Designing a nanobody against a retrotransposon gag domain

The target is a retrotransposon gag domain-containing protein from the NPAAA clade: MKLDVPRFDGADLDDWLFRIEAYFDYYGTPPDTRLQIVSFHLEGRAGAWFQWAKRNDLFFNWPSFITAVKHRFDPNVYEDYEGNLSKLT

The starting nanobody, numbered sequentially like the target, is: QVQLQESGGGLVQAGGSLRLSCAVSGISISRLLMYWYRQAPGKQRELVAIIDEDGTTNYADSAKGRFTISRDNTKNTVYLQMDNLKPEDTAVYYCNALRRGSLYWGQGTQVTVSS

Backbone model:
Amino acid sequence: MKLDVPRFDGADLDDWLFRIEAYFDYYGTPPDTRLQIVSFHLEGRAGAWFQWAKRNDLFFNWPSFITAVKHRFDPNVYEDYEGNLSKLT
Amino acid sequence: QVQLQESGGGLVQAGGSLRLSCAVSGISISRLLMYWYRQAPGKQRELVAIIDEDGTTNYADSAKGRFTISRDNTKNTVYLQMDNLKPEDTAVYYCNALRRGSLYWGQGTQVTVSS
Repeated sequence: MKLDVPRFDGADLDDWLFRIEAYFDYYGTPPDTRLQIVSFHLEGRAGAWFQWAKRNDLFFNWPSFITAVKHRFDPNVYEDYEGNLSKLT
Repeated sequence: QVQLQESGGGLVQAGGSLRLSCAVSGISISRLLMYWYRQAPGKQRELVAIIDEDGTTNYADSAKGRFTISRDNTKNTVYLQMDNLKPEDTAVYYCNALRRGSLYWGQGTQVTVSS
């Protein structure tokens, strides 16, 4: 049975993290190929963010990518500061 | 106004140690990702270390085992302890704060490692 790579558009980060890690565990995906696979399956706000974050060198491996994506899309981490300083300037 | 000020750079002999500091004003670092980058002359800037709000760290291969990033939220300051320095570590070191969609950079501090 072939499983599809879970897609992420910025919504429901915790659900996506569970499913993508289960996917990689099921196929035994090496850590160094996980970013390549995920890069083709990020959509909408997540896709735009990924391109920006890669351009700005915000991660360099799977663990640092997980840190970065949680920082951007986990609502429990960032409730109040989204865009506030940029709006003031 | 958010400002980041690096300090602690200087000239050191190979095998030596330096501790860099990044003092932040205008925003609390307690919920931010904090980064150290370096840029050697004629080379692209490279990411050295990351520390998240919970204190979890990630290091580039060139830094593992020699550099330690840490944070002190009560002083609103991030540190980079650099041990066993090598001439190839010579660079301007920058700290950076990531607040969701915005990046804030310091001015950098020069580290020069002589052989």

Every structure and binding outcome here is a computed prediction, not a measurement.

Is it correct to say that R100E outperforms the starting sequence in predicted binding? Result: Correct, and it becomes the parent sequence. In the binder's CDR3, Arg100 sits near the target's Arg72, so removing it probably relieves repulsion between positive charges. Glu100 rests against target Tyr78 and hydrogen-bonds through its backbone to target His71, which also gains a bond from binder Glu53.

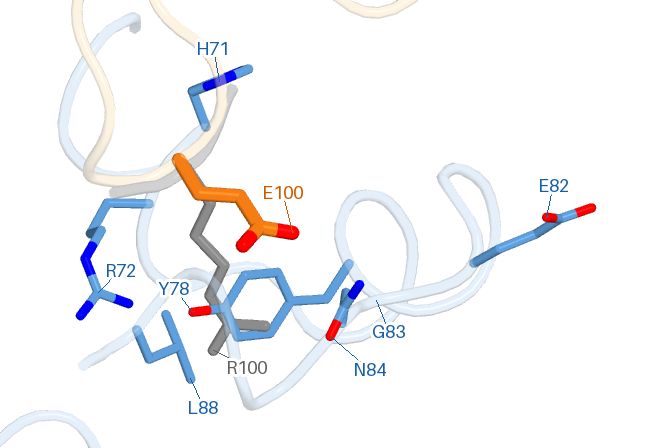
R100E near target His71, Arg72 and Tyr78, with the old side chain gray, the new one orange and target residues blue. The close-ups each come from a single predicted structure, whose polar contacts are dashed; a bond that most other predictions lack is treated as absent in the text.

Is the modelled binding of R31E stronger or weaker than that of the parent sequence? Result: Much weaker. Arg31 in CDR1 lies against the target's Tyr81, whereas Glu31 only grazes target His71. Both newly gained hydrogen bonds to His71 disappear, suggesting that the disturbance spreads to the other loops.

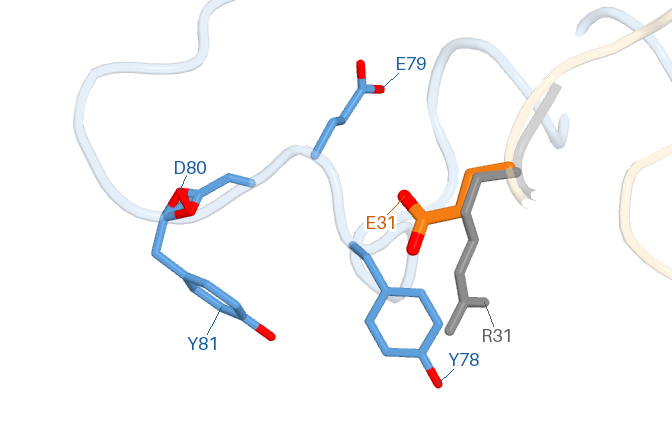
R31E beside target Glu79, Asp80 and Tyr81.

Is Y59W bad news for predicted binding? Result: Yes, it falls behind the parent sequence. Tyrosine and tryptophan at this CDR2 position both merely brush the target's Phe60. Binder Asn58 gains contact with target Pro63, but binder Leu47 loses its backbone hydrogen bond to target Asp57. These small shifts do not clearly explain the decline.

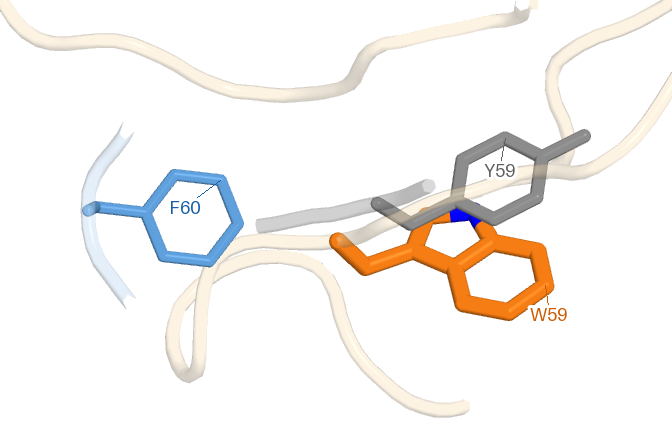
Y59W beside target Phe60.

Is the computed effect of R99V on affinity enhancing, neutral or detrimental? Result: Strongly detrimental. Arg99 in CDR3 only skims the target's His71, and valine makes no lasting contact. Despite some gains elsewhere, binder Tyr35, Glu53 and Leu98 lose interactions with target Leu58, His71 and Trp52, respectively. The branched valine may reshape the loop and shift the whole binder.

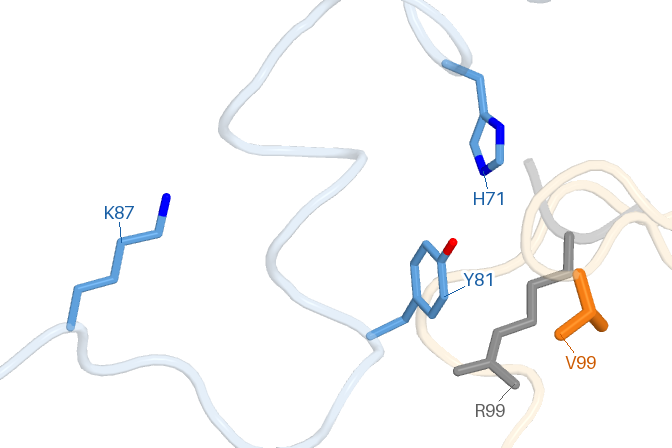
R99V with target His71, Tyr81 and Lys87.

How does Y35K change modelled binding? Result: It erodes it severely. Tyr35 in CDR1 presses against the target's Leu58 and hydrogen-bonds to its backbone. With lysine, no reliable binding arrangement emerges. A flexible, charged chain is probably a poor substitute for a ring that both covers a hydrophobic neighbor and positions a hydroxyl.

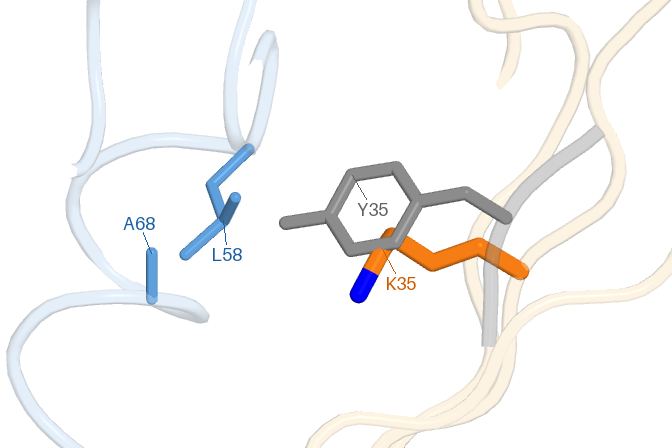
Y35K near target Leu58 and Ala68.

In which direction does I27V/L33F shift predicted affinity? Result: Sharply downward, with no dependable placement on the target. Of these CDR1 residues, Ile27 has no persistent contact, while Leu33 nestles against the target's Thr67 and His71. Crowding by phenylalanine is plausible, but this mutant cannot separate the two mutations.

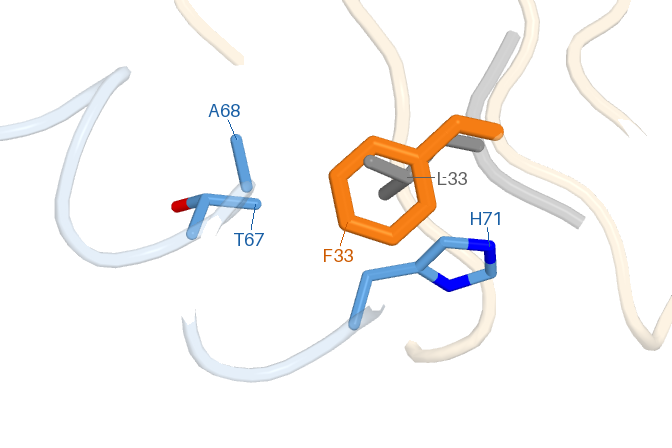
The L33F mutation of I27V/L33F, with target Thr67, Ala68 and His71.

Would it be correct to expect L33T to outbind the parent sequence? Result: Incorrect; it is predicted to do far worse, and its position on the target is uncertain. Threonine is shorter and more polar than leucine, and probably cannot fill the space against the target's helix at Thr67 and His71.

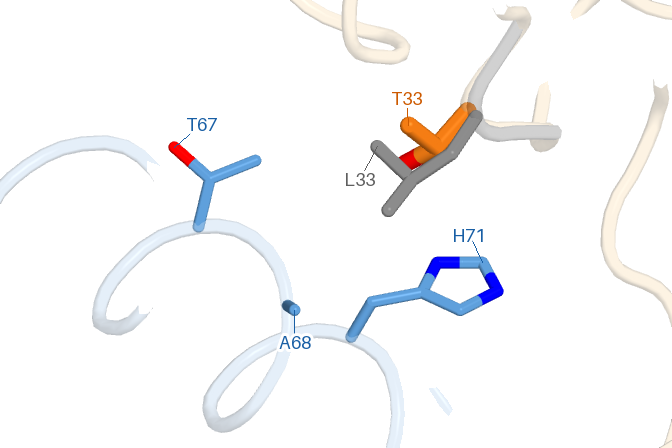
L33T overlaid on the parent pose, with target Thr67, Ala68 and His71.

Which word fits the predicted binding of L32F, stronger or weaker? Result: Neither; it is about equal, and the parent sequence stays. Both side chains at this CDR1 position hardly reach the target's His71, so the ring seems to add little. Binder Leu47 loses its backbone bond to target Asp57, here without evident cost.

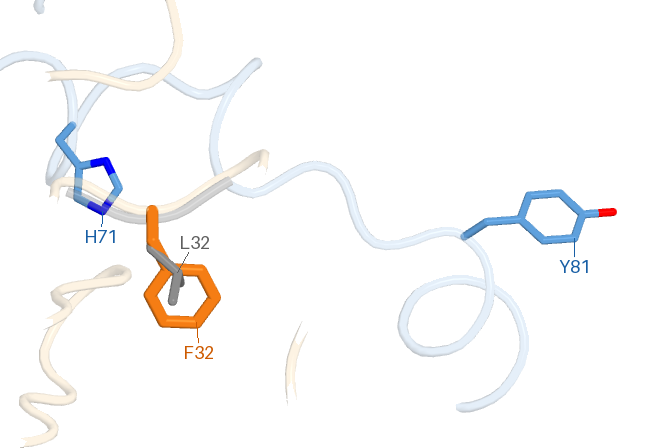
L32F near target His71 and Tyr81.

Does L103G spell trouble for modelled binding? Result: Yes, it weakens it. Leu103 in CDR3 leans on the target's Trp52 and Asn56, and glycine has no side chain to replace those contacts. Binder Glu53 and Glu100 also lose their hydrogen bonds to target His71, so a substantial side chain here may help steady the interface.

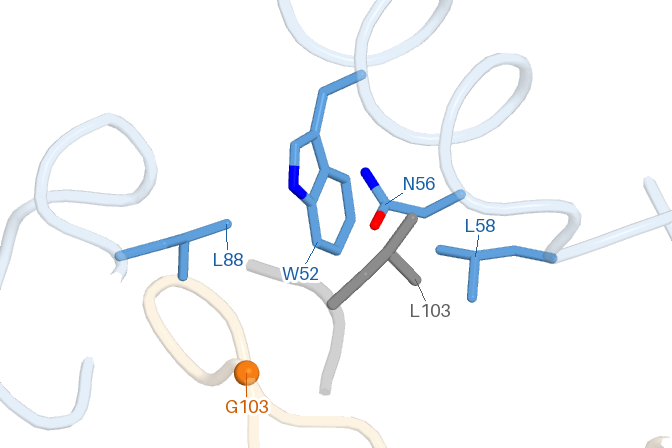
L103G with target Trp52, Asn56 and Leu58.

Should I50E be classed as enhancing, neutral or detrimental to predicted affinity? Result: Highly detrimental. Ile50 in CDR2 makes a hydrophobic contact with the target's Phe60, and the glutamate mutant finds no convincing fit. Burying a negative charge against an aromatic ring would mean shedding water for little return.

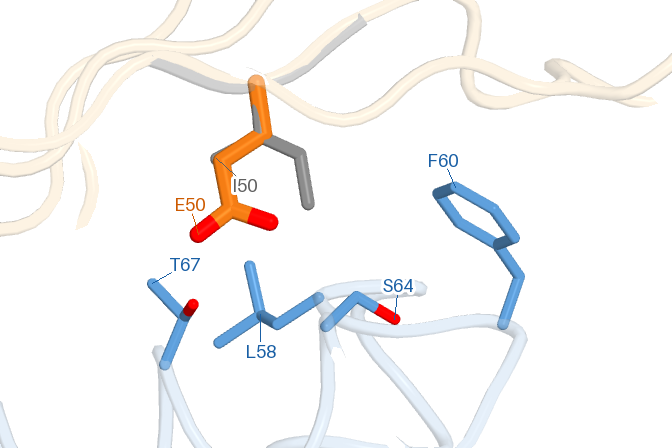
I50E overlaid on the parent pose, with target Leu58, Phe60, Ser64 and Thr67.

What does L32V/L33R do to computed binding? Result: It undermines it badly, leaving no trustworthy model of the complex. Binder Leu32 is peripheral, so the likelier cause is a long, charged arginine replacing Leu33 against the target's Thr67 and His71. Neither mutation is tested alone, however.

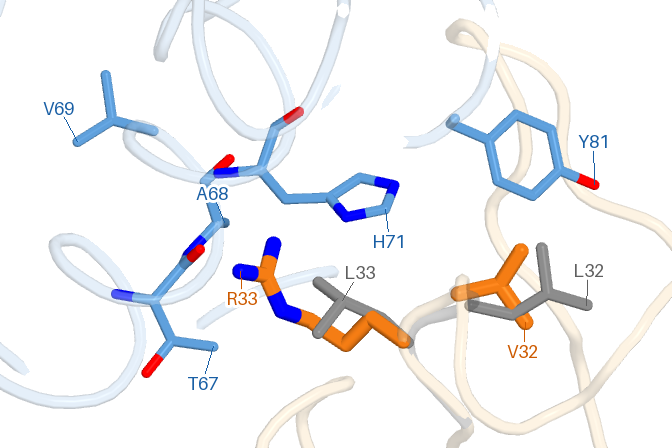
L32V/L33R overlaid on the parent pose, with target Thr67, His71 and Tyr81.

Which way does E100G/L103R move predicted affinity? Result: Upward, and both CDR3 mutations enter the parent sequence. Gly100 gives up contact with the target's Tyr78 but keeps the backbone bond to His71. Arg103 lies against target Trp52 and Leu58 and hydrogen-bonds to the backbone of Asn56, although binder Leu98 leaves Trp52. Arginine's long stem and polar tip may suit this mixed surface, but neither mutation can take sole credit.

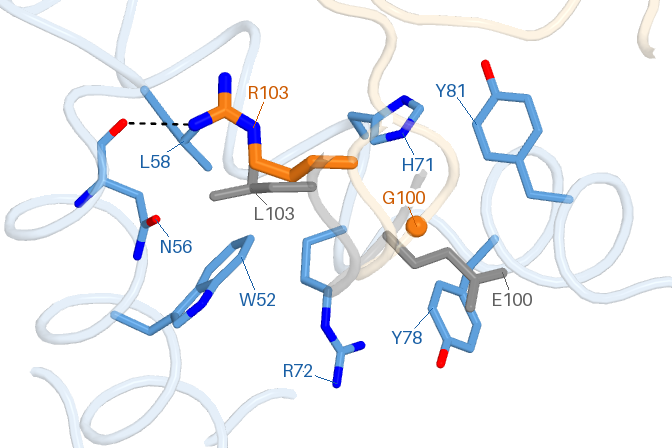
E100G/L103R with target Trp52, Asn56, Leu58, His71 and Tyr78.

Is it correct that R31E outperforms this new parent sequence in modelled binding? Result: Incorrect; performance is on par, and Arg31 stays. The binder's arginine now forms a salt bridge with target Asp80, and meets Tyr81 through both packing and a backbone hydrogen bond. Glutamate gives these up and just grazes target His71. The contacts do not explain why this is tolerated now, but a mutation's effect can evidently depend on its background.

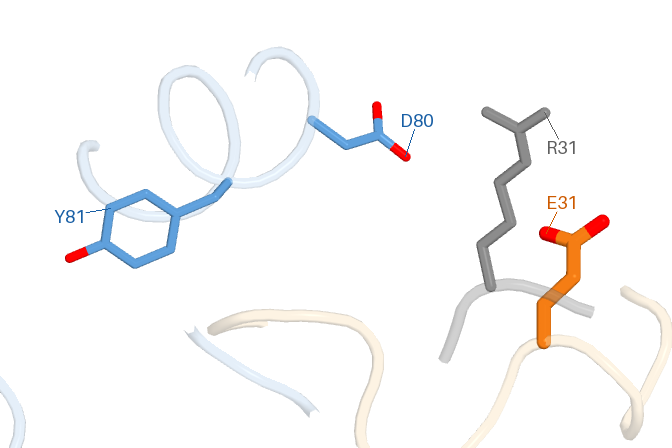
R31E beside target Asp80 and Tyr81.

Is E53R predicted to bind more strongly or more weakly? Result: More weakly. Glu53 in CDR2 hydrogen-bonds to the target's His71 and Tyr81. Arginine instead reaches target Val77, touching it and bonding to its backbone. Binder Arg31 gains a salt bridge to target Glu79, but the new contacts apparently do not repay the loss of the original bonds.

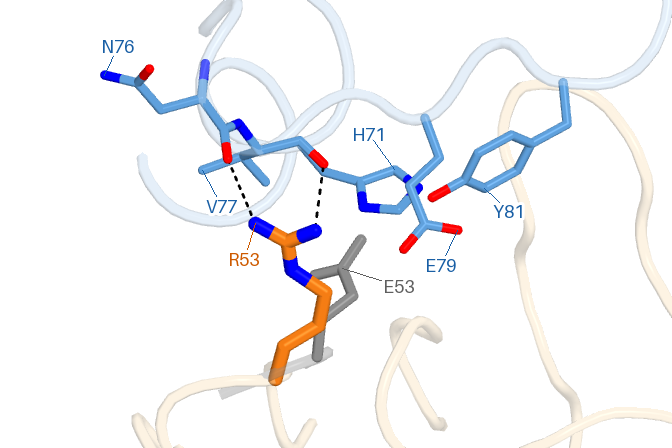
E53R with target His71, Val77, Glu79 and Tyr81.

Is L33F on its own bad news for expected binding? Result: Yes, very bad news, with no credible docking arrangement. In this parent sequence, phenylalanine does the damage without I27V. Hydrophobicity alone seems insufficient against the target's Thr67 and His71, where a rigid ring may not fit the space leucine occupies.

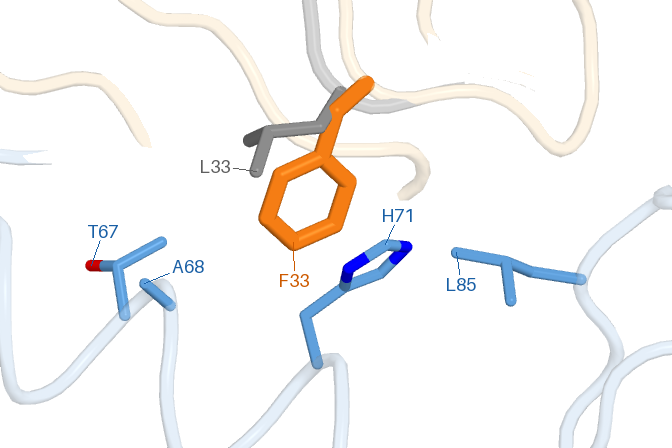
L33F with target Thr67, Ala68 and His71.

How does L33D rate for modelled affinity: enhancing, neutral or detrimental? Result: Severely detrimental; again the binder cannot be placed with confidence. Aspartate branches like leucine but is shorter and charged. Together with the other substitutions here, this suggests that the target's Thr67 and His71 favor both leucine's shape and its nonpolar character.

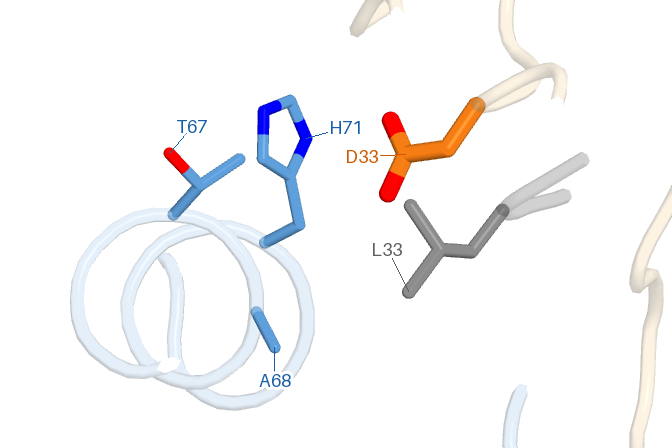
L33D with target Thr67, Ala68 and His71.

How does G101M alter predicted binding? Result: It boosts it, and the mutation is kept. Gly101 in CDR3 scarcely meets the target's Trp52, while methionine settles against both Trp52 and Arg72. Its flexible, nonpolar chain probably covers exposed surface without adding charge, outweighing binder Arg103's lost contact with target Leu58.

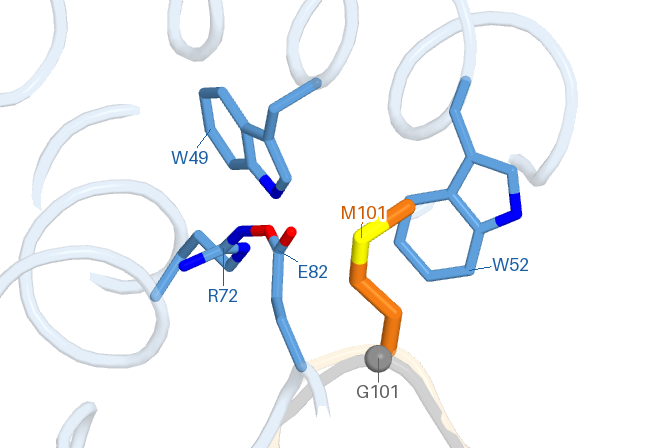
G101M with target Trp49, Trp52 and Arg72.

The best design carries R100G/G101M/L103R and is predicted to bind far better than the starting nanobody, with a confidently modelled interface: QVQLQESGGGLVQAGGSLRLSCAVSGISISRLLMYWYRQAPGKQRELVAIIDEDGTTNYADSAKGRFTISRDNTKNTVYLQMDNLKPEDTAVYYCNALRGMSRYWGQGTQVTVSS

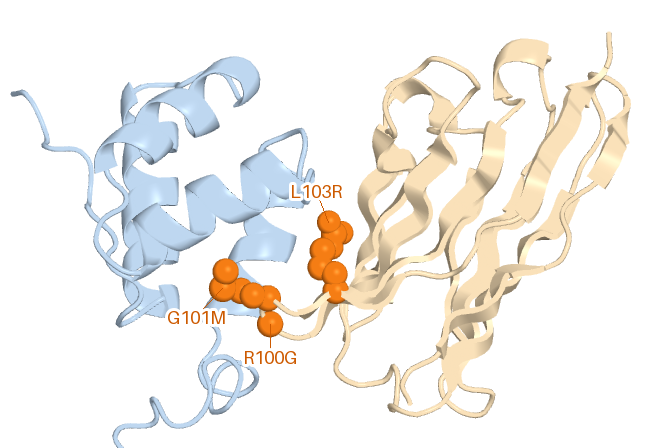
The final complex, with the target pale blue, the binder pale orange and side chains that differ from the start as orange spheres.

The predictions favor a binder that keeps Leu33 against the target's Thr67 and His71, Tyr35 against target Leu58, and a hydrophobic residue such as Ile50 near target Phe60. The binder's framework residues Tyr37 and Leu47, never mutated here, hold the target loop at Asp57, while binder Asn58 bonds to target Ser64 and Thr67. Target His71 is a hub for hydrogen bonds from binder Glu53 and the backbones of Leu98 and Gly100.

In CDR3, the models favor methionine at 101 and a long side chain such as arginine at 103, both against target Trp52, with Arg99 retained. They argue against positive charge at binder position 100 near target Arg72, charged replacements at 35 or 50, arginine at 53, tryptophan at 59, glycine at 103, and every tested departure from leucine at 33.